The surface our binder covers is a patchwork of strands, a short helix and several loops, mixing greasy side chains with charged ones. It belongs to a bacterial peptidase A2 domain-containing protein, and the binder is a nanobody.

The target: MIRYNWSKEISESFGSIMRPVAEIHIKDKNKIWRAVTMYVDSGADVSIIKRSFGELFGHKIKKGKKIRLKGIGSEIAAYIHKMDLLIGKHEIPLDVAIADTDNIPNLLGRKTLFDLFEIRFKNLKKQTHFSKTA

The starting nanobody: QVQLVESGGGLVQPGGSLRLSCAASGFILGNSIMGWYRQAPGKQRELVARFVGLYPYDYADSVKGRFTISGDNAKNTVYLQMNSLKPEDTAVYYCNAQVWLFSGGFQEYDYWGQGTQVTVSS

Here is the predicted structure of the unmutated complex.
Amino acid sequence: MIRYNWSKEISESFGSIMRPVAEIHIKDKNKIWRAVTMYVDSGADVSIIKRSFGELFGHKIKKGKKIRLKGIGSEIAAYIHKMDLLIGKHEIPLDVAIADTDNIPNLLGRKTLFDLFEIRFKNLKKQTHFSKTA
Amino acid sequence: QVQLVESGGGLVQPGGSLRLSCAASGFILGNSIMGWYRQAPGKQRELVARFVGLYPYDYADSVKGRFTISGDNAKNTVYLQMNSLKPEDTAVYYCNAQVWLFSGGFQEYDYWGQGTQVTVSS
């Protein structure tokens, strides 16, 4: 079982709050594992990273399959790329959307990951727990 | 509240070095984009260097090879090491953070420090 502590952040609407984040690693195009902090978001269909992170990791962003991501009051273009993620000791190939903007957070979403892990949000402990499914 | 507190500016001779610090609070470096910008008298503010997540990303051509951006995640602090300083580096240096609020329709916020003066002169 992998445990991630939440982080204290400022919400413009709600003041100081605790947000569920995970520090994971993404393998870049030079095969180097890069640390990235991502919000754990059961409302996101797919994992998403900012444009600048995709570029830092060596991706030619528009070579991926174009999709549109819709949020409240906005729609952005993003491009699907195959990446390897390291979550705890588990190396996981999955699709990650690279947004064509930096105006979106890095998100761990449901596709692939929620089939491989049971994810529990322990609000009183301010922790998220990842358990590999049998 | 999100805060950016700059320090490390001062007066230095040409060829000298300074290290600027930007202590950040209220957000996560690993999911943010931070940068150093500078503004000389009578000029527009310009990008000096960006720090994406936990890594250096880019530099202005005028400072490549002389300036290094770095971070200390444990201290939530980003640094600008400025070597081989020239009179044309004289400016107010500003720390910037692009901090994202997610869910519920909130958007990215730009936060700026108050700036620190760097003066390079004989």

Structures and effects on binding are all a model's predictions, presumably reasonable guesses, and nothing here is measured. Residues are numbered sequentially along each chain, not by an antibody scheme. Each step edits the nanobody and is compared with the baseline, the best design so far.

Q: L54 in CDR2 only grazes target A35. Does the L54Y variant hold on as well as before?

A: Yes, just as well, by prediction. The tyrosine rests against target A35 and V36 and hydrogen-bonds to T37, yet these contacts bring no clear benefit. The baseline stays.

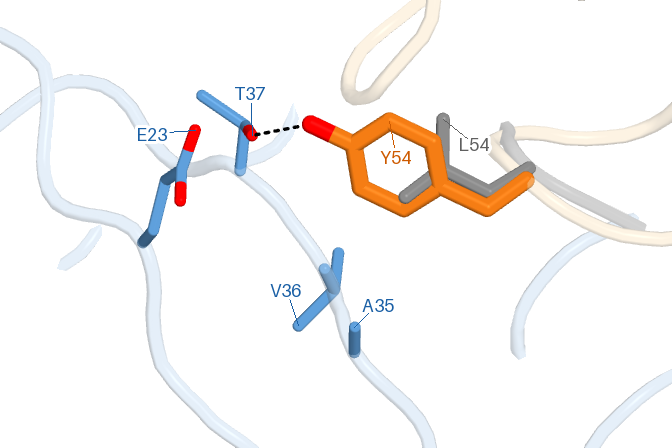
L54Y near target A35, V36 and T37, with the old side chain gray, the new one orange and target residues blue. Dashes in these pictures mark polar contacts in a single prediction; the text counts only contacts that most of the models share.

Q: G30 in CDR1 makes a backbone-to-backbone hydrogen bond with target T37. How does G30W compare with the baseline?

A: It probably underperforms by far. The model cannot place the binder reliably. Presumably a backbone this close to the target's strand leaves no room for tryptophan.

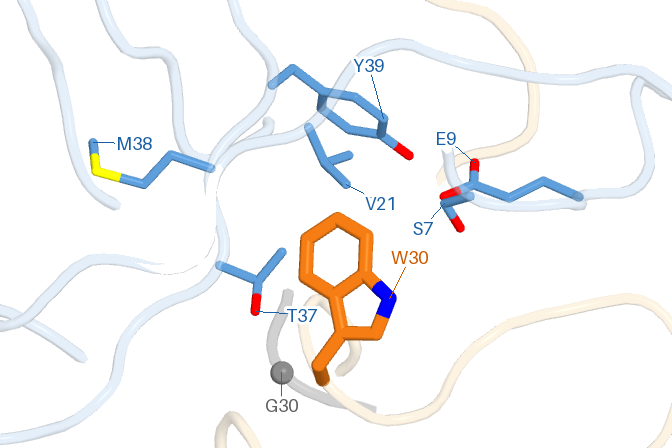
G30W beside target V21, T37 and Y39.

Q: Y57 in CDR2 lies against target E55 and L56, hydrogen-bonding to E55, while Q98 in CDR3 brushes target D102. Do Y57L and Q98E cost us anything?

A: Yes, much of the predicted binding is lost, and no dependable pose emerges. Leucine cannot make the tyrosine's hydrogen bond, and glutamate may repel target D102. Either could be responsible.

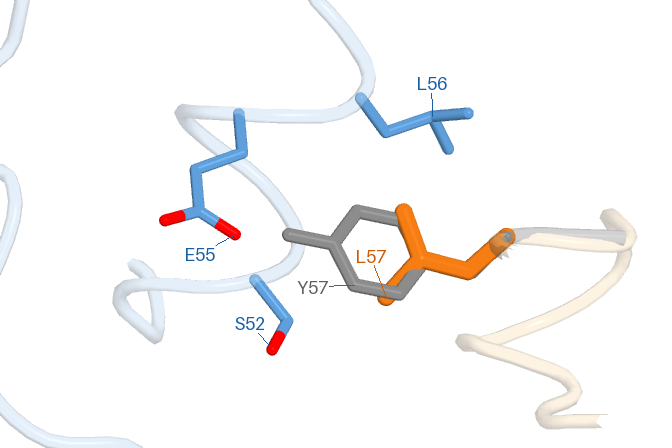
Y57L with target S52, E55 and L56.

Q: L54 lightly touches target A35, and E108 in CDR3 leans on target N103. What's the likely effect of L54Y with E108A?

A: Likely a gain, and both edits enter the baseline. Y54 meets target E23, A35 and V36 and bonds to T37. A108 still touches target N103, and binder F106 picks up target L69. Since L54Y alone was neutral, E108A or the pairing seems responsible, perhaps by removing a negative charge near target D102.

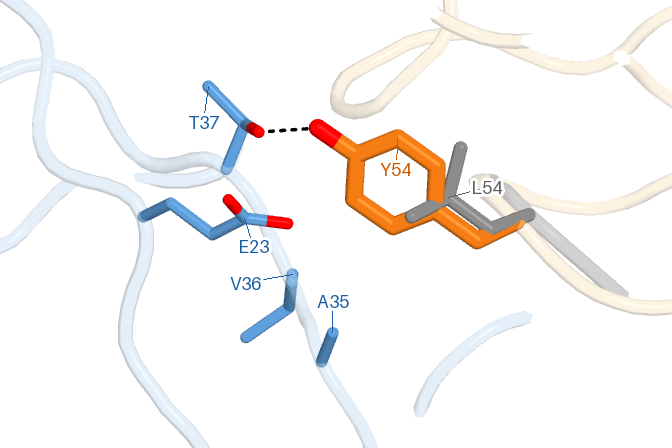
L54Y among target E23, A35, V36 and T37.

Q: S32 in CDR1 skims target K50 and F53. Y55 in CDR2 rests on target R34 and L56 and hydrogen-bonds to the backbone of A35. With S32A and Y55F, is affinity gained or lost?

A: Predicted affinity falls sharply. F55 keeps the packing but loses the hydrogen bond. Binder N31 and I33 also give up contacts, with target Y39 and K50 respectively. Each edit removes a hydroxyl, and we cannot tell which matters more.

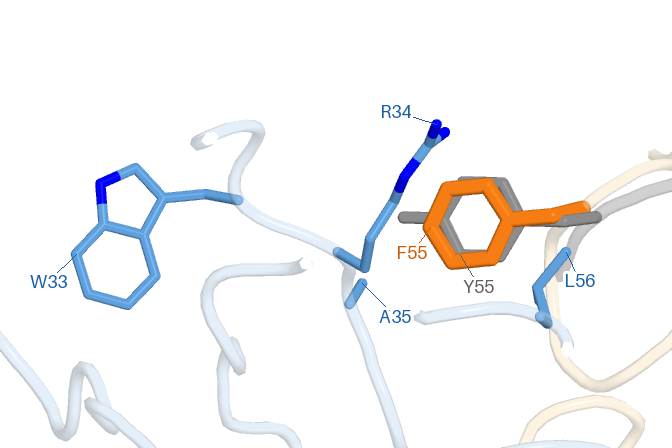
Y55F against target R34, A35 and L56.

Q: N31 in CDR1 touches target Y39 and N106 and bonds to the backbone of T37 and N106. F102 in CDR3 just reaches target S11 and R19. With N31Y and F102Y, does the binder hold on as well?

A: Yes, about as well in the model. Y31 bonds to target E9 and lies along V21, T37 and Y39, while Y102 hardly engages. Binder F106 loses target L69 and I76, so gains and losses may cancel. Neither edit is kept.

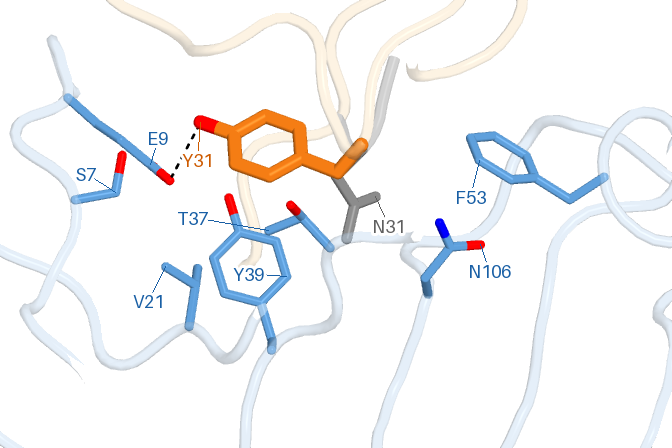
N31Y with target E9, V21, T37, Y39 and N106.

Q: I33 in CDR1 sits against target K50 and D102, and F102 skims target S11 and R19. How do I33L and F102M compare with the baseline?

A: They probably match it, so it stands. L33 keeps both neighbours and adds target S52, and M102 settles against target R19. Trading one hydrophobic side chain for another seems tolerated here.

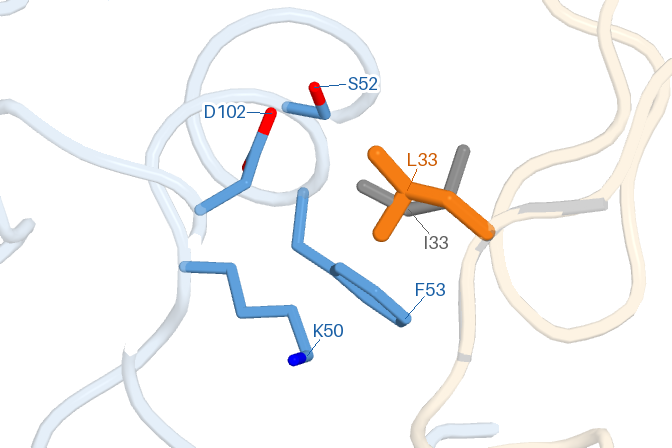
I33L near target K50, S52 and D102.

Q: V52 in CDR2 nestles against target S52, F53 and L56. Does V52D cost us anything?

A: Yes, the predicted loss is large, and the model finds no convincing placement. Burying a carboxylate against this greasy face of the helix would strip it of water with little in return.

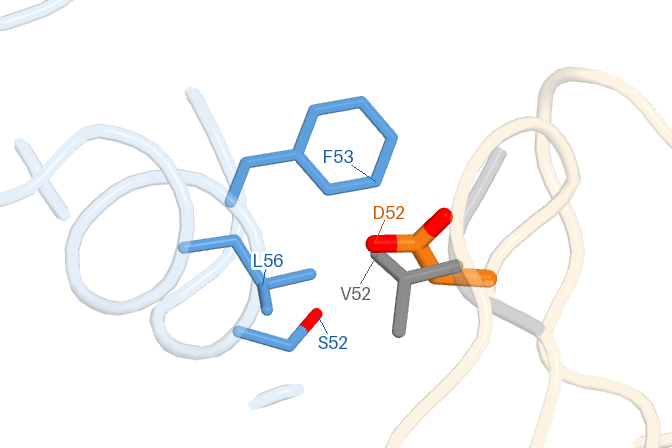
V52D facing target S52, F53 and L56.

Q: I28 in CDR1 contacts target S7, V21 and T37, with a backbone hydrogen bond to E9. G30 pairs with the backbone of target T37. What's the likely effect of I28V with G30R?

A: Likely a loss. V28 touches target E9 and T37, and R30 leans on T37, but both backbone bonds disappear. Binder Y54 also loses target A35 and T37. Crowding at position 30 is plausible, though I28V may contribute.

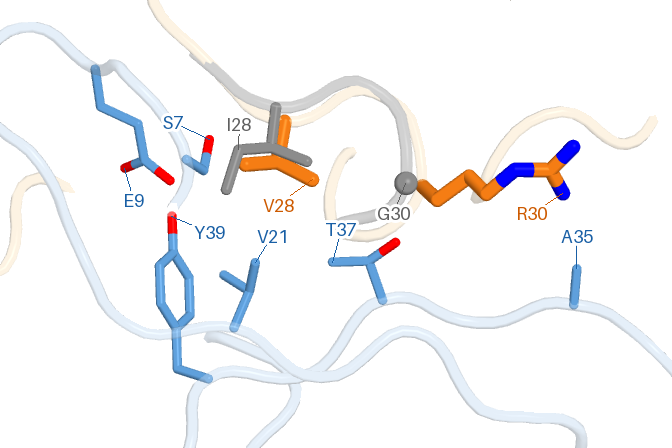
I28V and G30R with target S7, E9, V21 and T37.

Q: P56 in CDR2 grazes target L56, and A108 rests on target N103. Do P56W and A108H gain or lose affinity?

A: They lose a great deal, by prediction. Both new side chains make only glancing contact, and binder F106 leaves target L69, K70 and I76. Removing the proline might reshape CDR2, or histidine might displace CDR3.

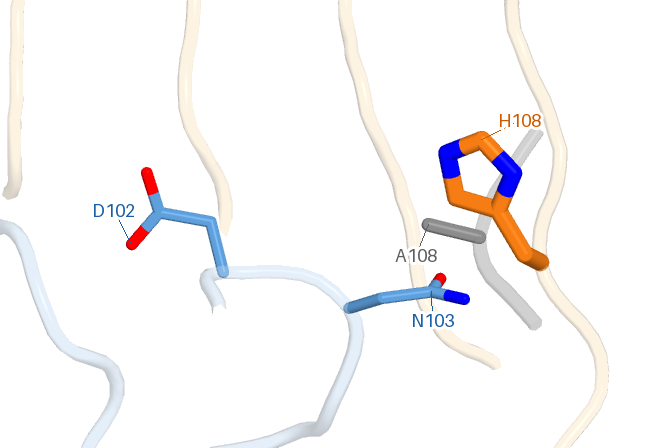
A108H beside target D102 and N103.

Q: I28 lies against target S7, V21 and T37 and bonds through its backbone to E9, while Q98 brushes target D102 and N103. With I28N and Q98K, does the binder hold on as well?

A: Yes, and even better, the model predicts, so both join the baseline. N28 hydrogen-bonds to target S7 and still touches T37. K98 lies against target D102 and bonds to N103. A positive charge should suit that aspartate, but we cannot divide the credit.

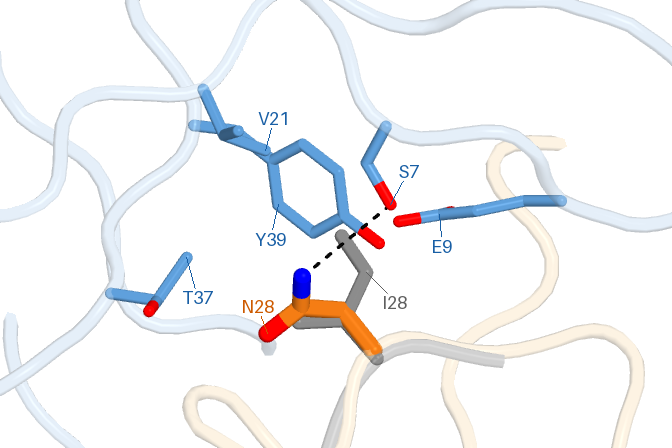
I28N among target S7, E9, V21 and T37.

Q: A108 touches target N103. How does A108N measure up against the baseline?

A: It probably matches it and is not kept. Asparagine retains that contact and adds a hydrogen bond to the backbone of target D102. The new bond may simply replace one with water.

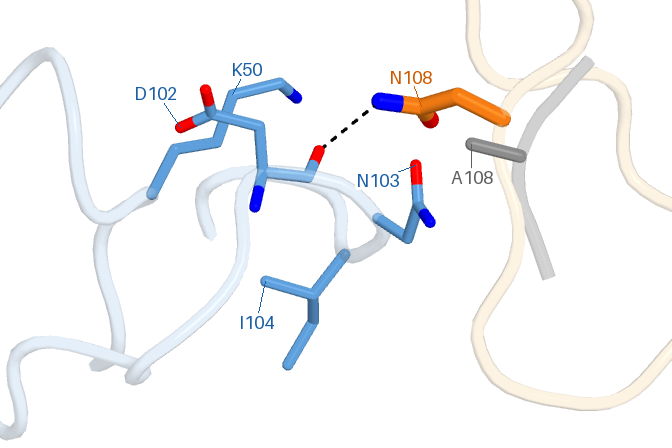
A108N next to target D102 and N103.

Q: Y54 rests on target A35 and hydrogen-bonds to T37. Does Y54H cost us anything?

A: No, predicted binding holds, and we keep the baseline. Histidine stays against target A35 without the bond to T37, which suggests that bond is dispensable.

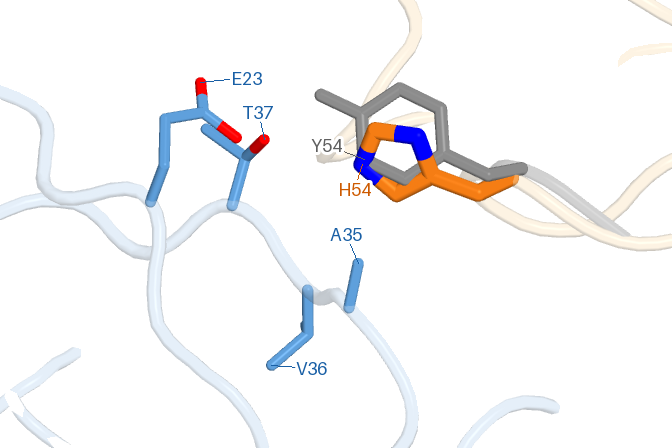
Y54H near target A35, V36 and T37.

Q: G30 bonds to the backbone of target T37, and L101 in CDR3 contacts target E12. What's the likely effect of G30R with L101Y?

A: Likely a heavy loss. R30 keeps the backbone bond and presses against target A35 and T37, both of which binder Y54 loses. Y101 keeps target E12 and bonds to S13. The contacts don't explain so large a drop, but every variant with a bulky residue 30 has fared worse.

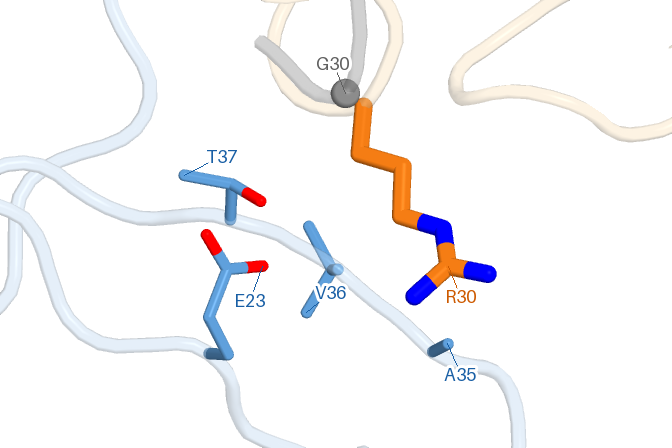
G30R alongside target A35, V36 and T37.

Q: Y54 touches target A35 and bonds to T37, and G104 in CDR3 skims target I72. Do Y54F and G104S gain or lose affinity?

A: Neither; predicted affinity is about unchanged, as is the baseline. F54 covers target A35 and V36, and S104 makes no lasting contact. Again the hydroxyl at position 54 looks optional.

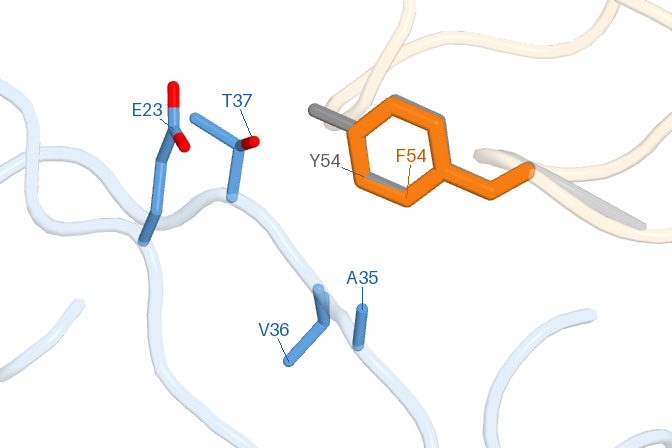
Y54F with target A35, V36 and T37.

Q: G105 in CDR3 only just reaches target I72. Does the G105K variant hold on as well as before?

A: Yes, and better, by prediction, so the edit is kept. Lysine lies against target I72, probably using its hydrocarbon stem. Binder G104 now pairs with the backbone of I72, and binder W100 bonds to the backbone of target N103 and touches I104. Replacing a flexible glycine may steady the whole loop.

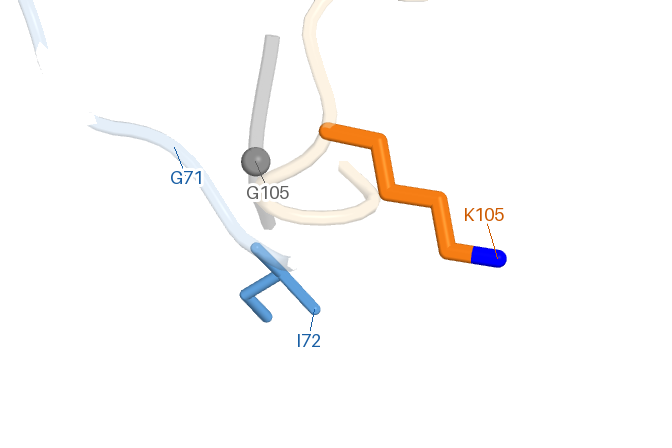
G105K beside target G71 and I72.

The best design carries I28N, L54Y, Q98K, G105K and E108A. It is predicted to bind far better than the start, with a confidently modelled interface.

Its sequence: QVQLVESGGGLVQPGGSLRLSCAASGFNLGNSIMGWYRQAPGKQRELVARFVGYYPYDYADSVKGRFTISGDNAKNTVYLQMNSLKPEDTAVYYCNAKVWLFSGKFQAYDYWGQGTQVTVSS

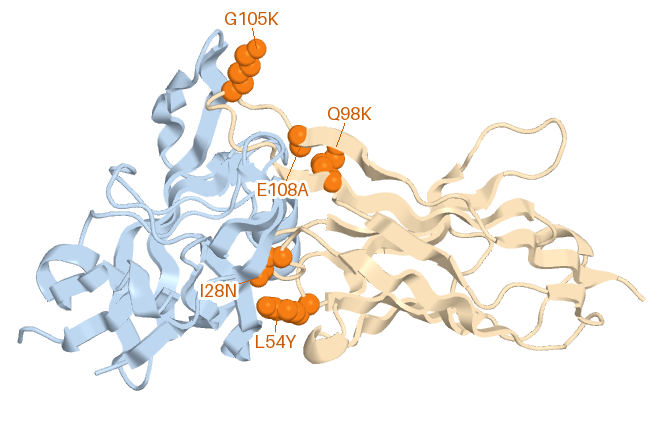
The final complex, with the target pale blue, the binder pale orange and side chains that differ from the start as orange spheres.

So what does this target want? The predictions favor a CDR1 that hugs its strands, with G26 and G30 bonding to the backbone of target I10 and T37, and a polar N28 reaching target S7. In CDR2 they favor a hydrophobic residue 52 against the helix, and tyrosines at 55 and 57 bonding to target A35 and E55, although those tyrosines were changed only in paired edits. Position 54 accepts leucine or several aromatic rings.

In CDR3, the favored design sets W100 against target I104 and P105, K105 against I72, and F106 along the stretch from L69 to I76. Near target D102 and N103, it has lysine at 98 and a small, neutral residue at 108. The predictions argue against bulk at 30, a buried charge at 52 and, more tentatively, acidic side chains near target D102.